# A nanobody against a DUF59 domain: backbone polarity beside a nonpolar surface

The site on this DUF59 domain-containing protein from a Thermoplasmata archaeon posed a mixed chemical problem. One loop offered acidic side chains and exposed backbone amid proline, isoleucine and methionine, while a nearby helical stretch mixed aromatic and polar residues. A binder had to cover nonpolar surface without stranding polar groups.

Target: MSEDVSSPPAAPASAAPPVPADSPGVTGQGGAYAEREANLLAELKKIYDPEIPMNIVDLGLIYGFDWTGDDVVLRMTLTAPGCPVAGILADEIKAALEKVPGVHSAKVDMIWEPPWTPERMSDFAKRQFGYA

Starting nanobody: QVQLQESGGGLVQAGGSLRLSCAVSGSFEEAEGGGWYRQAPGKQREFVASIIVVKDEPYRDSVKGRFTISRDNAKNTVYLQMNSLKPEDTAVYYCNAYVAEMVAPISITLYWGQGTQVTVSS

Co-folded model of the target and the binder:
């Protein structure tokens, strides 16, 4: 006889798996945040680079998410430092992330290390640029 | 070199339509893709539509259902059909194109048109 001492489906508390495969190089906290992080990435896919007409997720600009409770910090970059519209883009992103259910506040942390390289682009974006 | 020239802008009443054209000349086969951007007075340039994802036709949310991007390869021309125009669509519209170099280090070169003014009166 085996008894299953299972409780109700536990909140996701397991080790953080990588985010979805079409977002390579994005480091998420996972676990209880995995669904919210997927929803955040879906919103970010609607936002395009101010110069290259490719969304910021496929372009590989998103590095990861850090959570404190329901407050998230998005780590991201741009294809070159010194982009004059970085602040405006960050404000657009903050507003978009704050629409996702389960997000109380969002901040954008624009980082430059490691620097962006074309290797961070999704397979789709790489094919569009002729990079294979 | 890739050269881009926009046309088709103008003054239109709210609810009206315009079709913008982006004529691409020079070494067209080198351009990997491009899109449409716009810049309103006192604002930063913002994305409108992309041609490189024609099947998905990615658009800025505020223009979805009203704007359609398309391409005529025989004329080397990209179009932006703008319907149901609103005063907030008032801006200078730019087309762009990019060329990606595959020789290391990999680089992306951007080309921009001069822009065409669209003014939507209420």
């Amino acid at each position: 006889m085996s008894e299953d001492v299972s409780s109700p489906p536990a909140a996701p508390a397991s080790a953080a798996p990588p985010v979805p495969a079409d977002s390579p190089g994005v480091t998420g906290q996972g676990g209880a945040y995995a669904e919210r992080e997927a929803n955040l990435l879906a919103e970010l896919k609607k936002i395009y680079d101010p110069e290259i007409p490719m969304n910021i997720v496929d372009l590989g600009l998103i590095y990861g998410f850090d959570w404190t409770g329901d407050d998230v910090v998005l780590r991201m970059t741009l294809t070159a430092p010194g982009c004059p519209v970085a602040g405006i883009l960050a404000d657009e992103i903050k507003a978009a992330l704050e629409k996702v259910p389960g997000v109380h506040s969002a901040k954008v942390d624009m980082i430059w290390e490691p620097p962006w390289t074309p290797e961070r682009m999704s397979d789709f974006a790489k094919r569009q640029f002729g990079y294979a | 070199q890739v050269q881009l020239q926009e046309s088709g802008g103008g003054l239109v009443q709210a609810g009206g339509s315009l079709r913008l054209s982006c004529a691409v000349s020079g070494s067209f086969e080198e351009a990997e893709g491009g899109g449409w951007y716009r810049q309103a007075p006192g604002k930063q340039r913002e994305f409108v539509a992309s041609i490189i994802v024609v099947k998905d036709e990615p658009y800025r949310d505020s223009v979805k259902g009203r704007f359609t991007i398309s391409r005529d390869n025989a004329k080397n021309t990209v179009y932006l059909q703008m319907n149901s125009l609103k005063p907030e669509d008032t801006a200078v519209y730019y087309c762009n194109a990019y060329v990606a170099e595959m020789v290391a280090p990999i680089s992306i070169t951007l080309y921009w048109g001069q822009g065409t003014q669209v003014t939507v009166s209420s």

Every structure, and every gain, loss or tie described here, was computed rather than measured. Numbering is sequential along each chain, not an antibody scheme. Each variant was built on the reference, the best design up to that point, and compared with it.

## The CDRs around target P53 and Q128

I52N, in CDR2, was predicted to stabilize the complex. The isoleucine had rested against target M54, whereas the asparagine hydrogen-bonded to target Q128, a natural partner for an amide. That bond may have outweighed the loss of another, from binder S50 to the backbone of target P53. This variant became the reference.

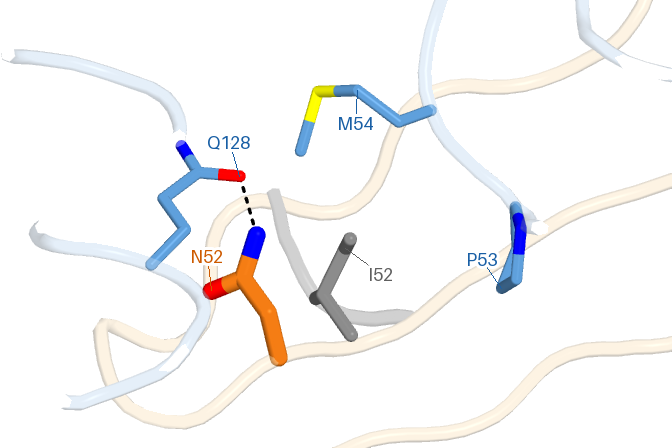
I52N beside target P53, M54 and Q128, with the old side chain gray, the new one orange and target residues blue. Throughout, dashed lines are the polar contacts of just the one model drawn; the text counts only contacts that most of the models share.

G35R, in CDR1, was a far poorer predicted binder. The glycine had only grazed target P53, and with arginine the complex could not be modelled reliably. There was probably no room for a long, charged side chain.

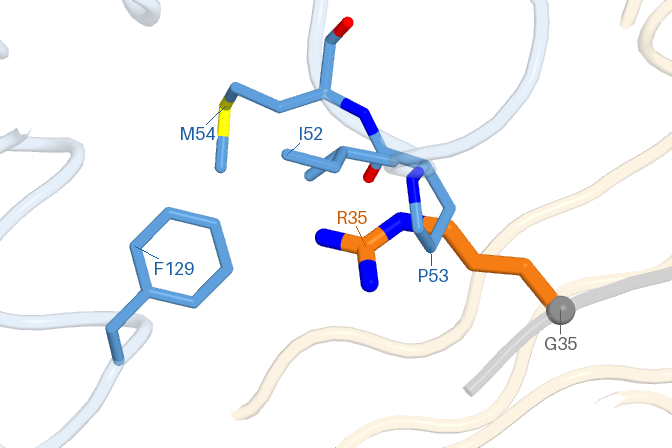
G35R laid onto the earlier design's pose, with target I52, P53, M54 and F129.

Y98S, in CDR3, was predicted to be very harmful. The tyrosine had lain against target P53 and F129, and serine left the binding arrangement uncertain. A small hydroxyl side chain presumably could not replace the ring's broad surface.

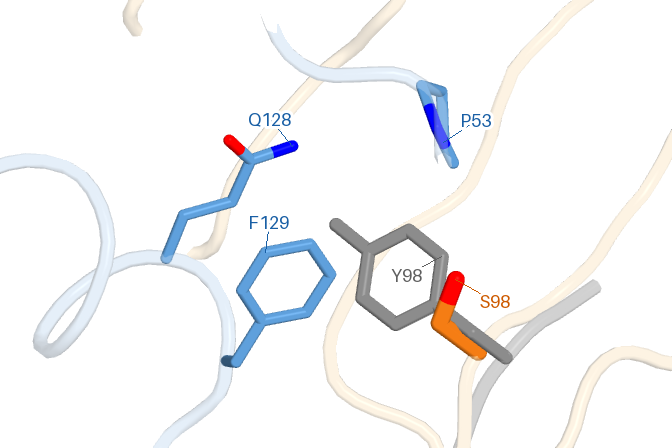
Y98S with target P53, Q128 and F129.

D56Y, in CDR2, was predicted to be harmless but no improvement, and was not kept. Tyrosine leaned on target F124 and Q128, which aspartate had hardly reached. Binder N52 and V54 lost their close fit against that glutamine, so the changes may have cancelled.

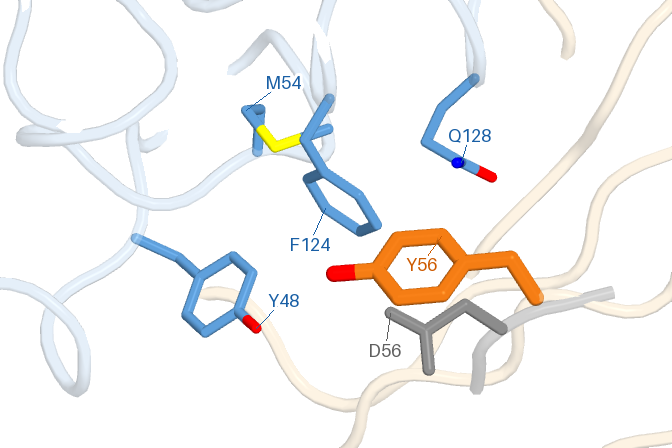
D56Y with target Y48, M54, F124 and Q128.

N52F made a much better predicted binder. The amide's hydrogen bond gave way to a ring nestled among target M54, Q128 and F129. Binder S50 regained its backbone bond and binder M102 reached target K126, though binder Y98 left target P53. Methionine and phenylalanine are good neighbors for an aromatic ring, which likely explained the gain. F52 was carried forward.

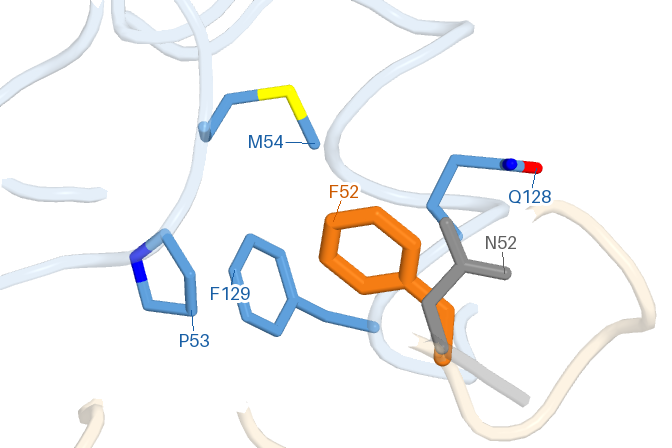
N52F with target P53, M54, Q128 and F129.

D56R was far inferior by the score. In the new reference, the aspartate lay against target Q128 and hydrogen-bonded to it, while arginine met target F124 instead. Losing that bond, or bringing positive charge near target K126 and R127, may have been the cost.

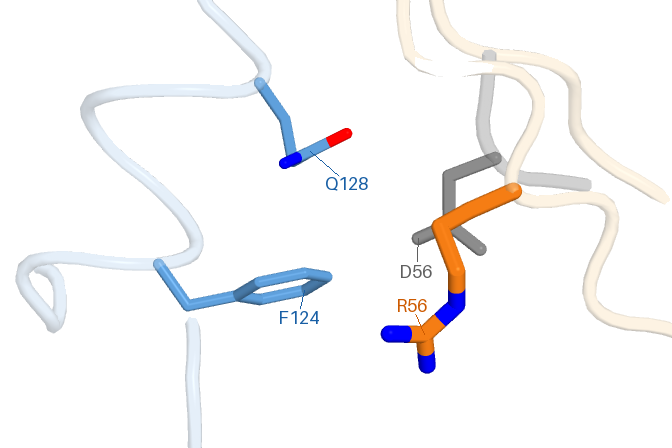
D56R with target F124 and Q128.

## CDR3 at the target's acidic loop

L110I was predicted to be helpful and entered the reference. Leucine had touched target E51 and I52, and isoleucine kept only the nonpolar partner. Binder Y37 also lost a bond to the backbone of target E51, and binder A100 drew away from target F129. These losses did not explain the improvement.

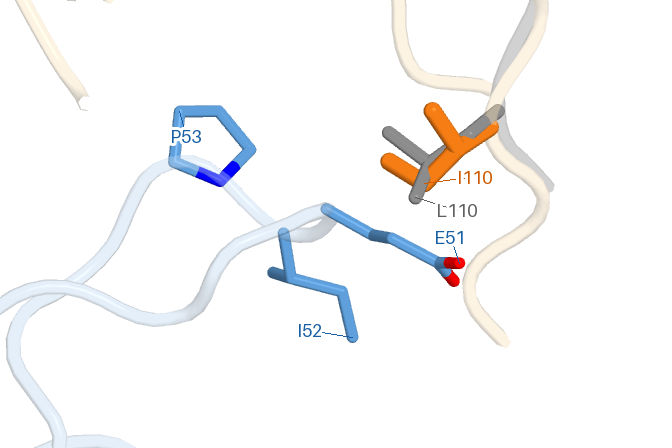
L110I with target E51, I52 and P53.

## CDR2 and CDR3 around target F129

F52N, which restored the asparagine, was predicted to destabilize the complex severely. The hydrogen bond to target Q128 returned, but this position no longer met target M54 or F129, and binder F47 and S50 both disengaged from target P53. One polar bond again appeared to be worth less than the ring's fit.

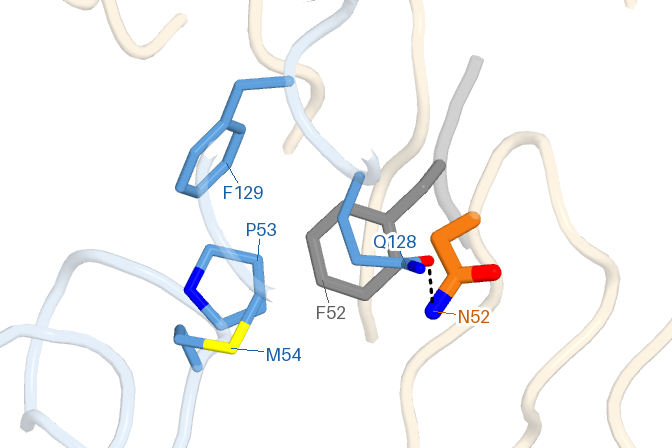
F52N with target P53, M54, Q128 and F129.

Y98N gave a much poorer predicted binder. Asparagine kept the tyrosine's contact with target F129 and added target P53, but binder M102 slipped off target K126 and F129, and binder D56 moved from target Q128 to F124. Touching the same partner was evidently not enough, and the ring may also have supported the CDR3 conformation.

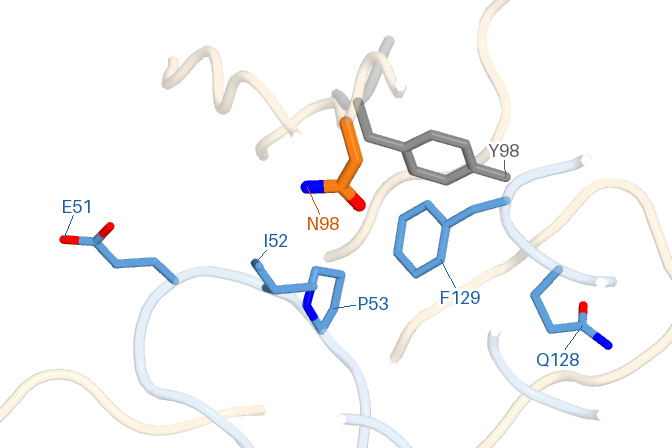
Y98N with target E51, I52, P53, Q128 and F129.

A100L, also in CDR3, was predicted to do substantial harm. Alanine had merely brushed target F129, while leucine reached target P118 and Y131. Meanwhile binder M102 lost target K126 and F129, and binder D56 lost target Q128. The added bulk seemed to displace useful contacts nearby.

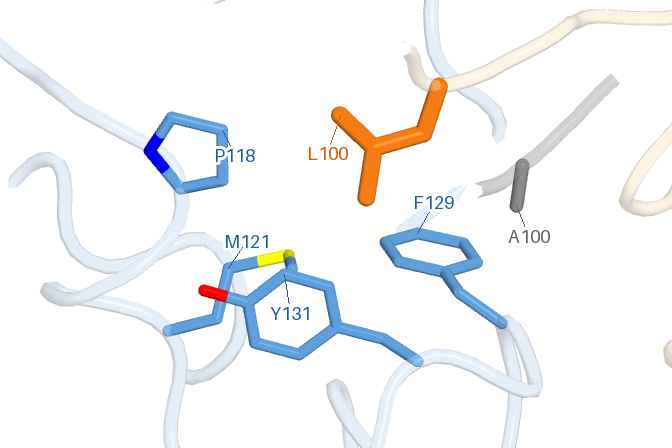
A100L with target P118, M121, F129 and Y131.

F52W was markedly inferior by the score. Tryptophan kept all of phenylalanine's partners and added target P53, and the backbone of binder V54 bonded to target Q128. However, binder D56 left target Q128, binder M102 left target K126, and the backbone of binder I106 lost its hydrogen bond to target E119. The larger ring probably shifted the wider interface.

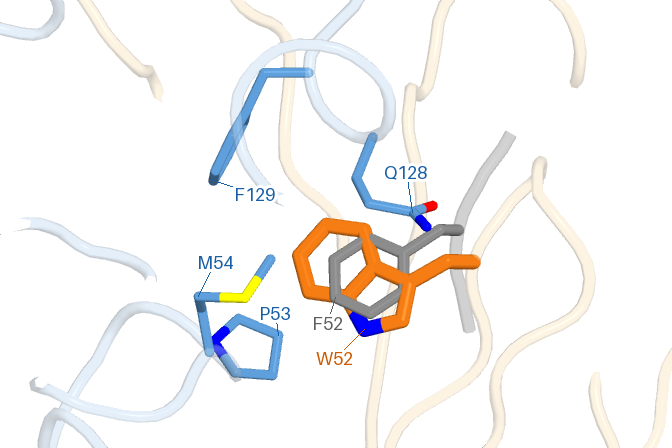
F52W with target P53, M54, Q128 and F129.

F52L was predicted to be strongly destabilizing. Leucine retained target M54 and Q128 but exchanged target F129 for F124. Although the CDR2 backbone made new bonds to target Q128, binder D56, M102 and I106 suffered the same losses as with tryptophan. This suggested that the position needed phenylalanine's size and flat shape as well as its hydrophobicity.

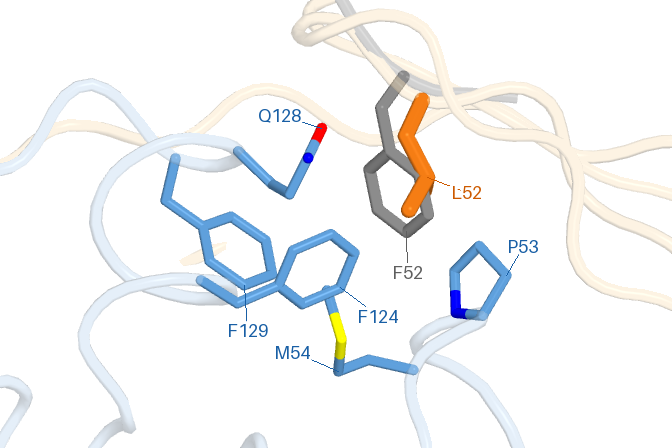
F52L with target P53, M54, F124, Q128 and F129.

Y98R was a far poorer predicted binder. With arginine replacing the ring beside target F129, no dependable model of the complex emerged. A flexible cation was likely a poor match for these nonpolar surroundings, consistent with the earlier polar replacements.

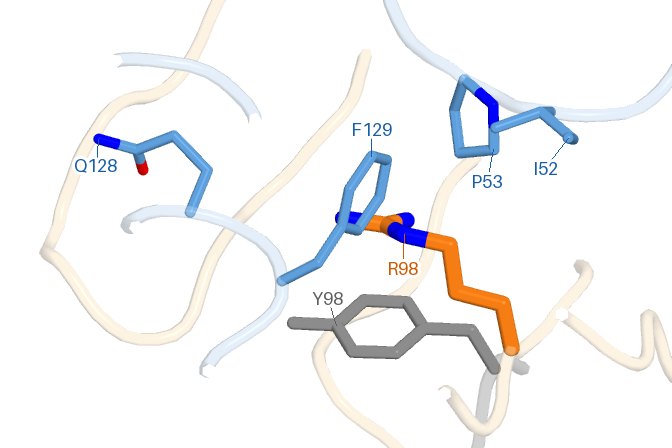
Y98R with target I52, P53, Q128 and F129.

## The target's P53 backbone and M121 surface

S50D, in CDR2, was predicted to be highly harmful. Serine had sat against target P53 and hydrogen-bonded to its backbone, whereas the aspartate variant could not be placed with confidence. A carboxylate cannot normally donate a hydrogen bond to a carbonyl, and burying its charge was probably costly.

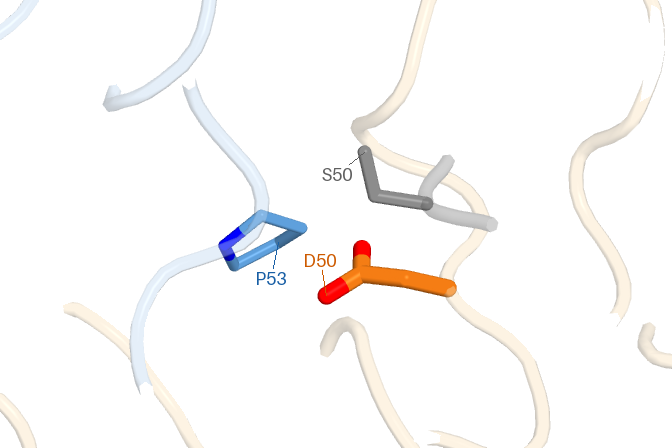
S50D with target P53.

I108Y, in CDR3, was predicted to destabilize the complex greatly. Isoleucine had fitted against target M121 and F129, but tyrosine met target I52 instead. Binder I106 lost its backbone bond to target E119, and binder D56 and M102 lost target Q128 and K126, respectively. The ring was perhaps too long for the isoleucine's space.

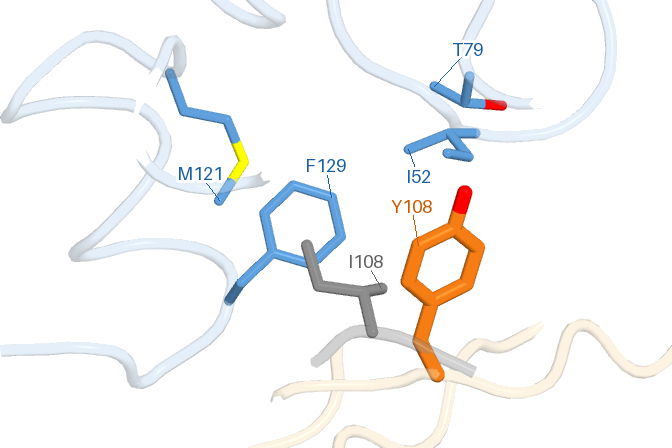
I108Y with target I52, T79, M121 and F129.

S50N was far inferior by the score. Asparagine still touched target P53 but made no bond to its backbone. Binder N96 also lost its bond to the backbone of target E51, and binder M102 left target K126 and F129. Since a neutral amide failed as well as aspartate, size probably mattered here, and not charge alone.

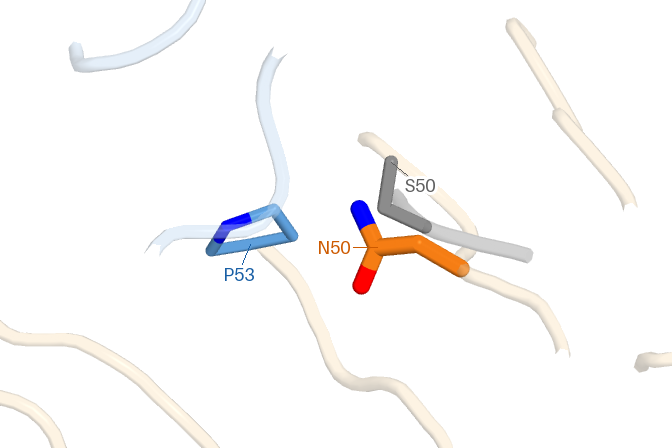
S50N with target P53.

## What this target wants from a binder

The best design overall carried I52F/L110I. It was a far better predicted binder than the start, with a confidently modelled interface.

Final nanobody: QVQLQESGGGLVQAGGSLRLSCAVSGSFEEAEGGGWYRQAPGKQREFVASIFVVKDEPYRDSVKGRFTISRDNAKNTVYLQMNSLKPEDTAVYYCNAYVAEMVAPISITIYWGQGTQVTVSS

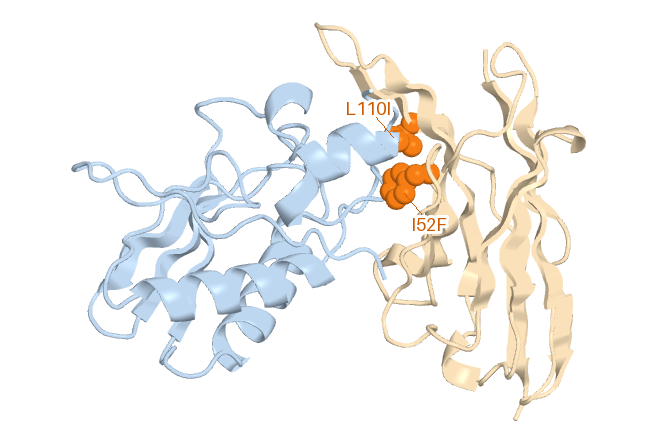
The final complex, with the target pale blue, the binder pale orange and the side chains that differ from the start as orange spheres.

The predictions favor a closely fitted nonpolar cluster around target F129. It calls for phenylalanine at binder position 52, also meeting target M54 and Q128, tyrosine at 98, and a compact aliphatic side chain such as isoleucine at 108. At binder position 110, isoleucine is preferred to leucine beside target I52.

Along the target's acidic loop, the models favor hydrogen bonds to the backbone from binder Y37, N96 and a small hydroxyl at S50. Binder D56 beside target Q128, M102 across target K126 and F129 to Y131, and I106 at target P118 and E119 complete that side of the interface, and their contacts often slipped in poorer variants. Of these residues, only S50 and D56 were edited directly.

The predictions argue against arginine at binder positions 35, 56 and 98, small polar replacements for Y98, and extra bulk at 50, 100 and 108. At position 52, both larger and smaller side chains fell short of phenylalanine. New contacts brought no predicted benefit when they came at the expense of the surrounding fit.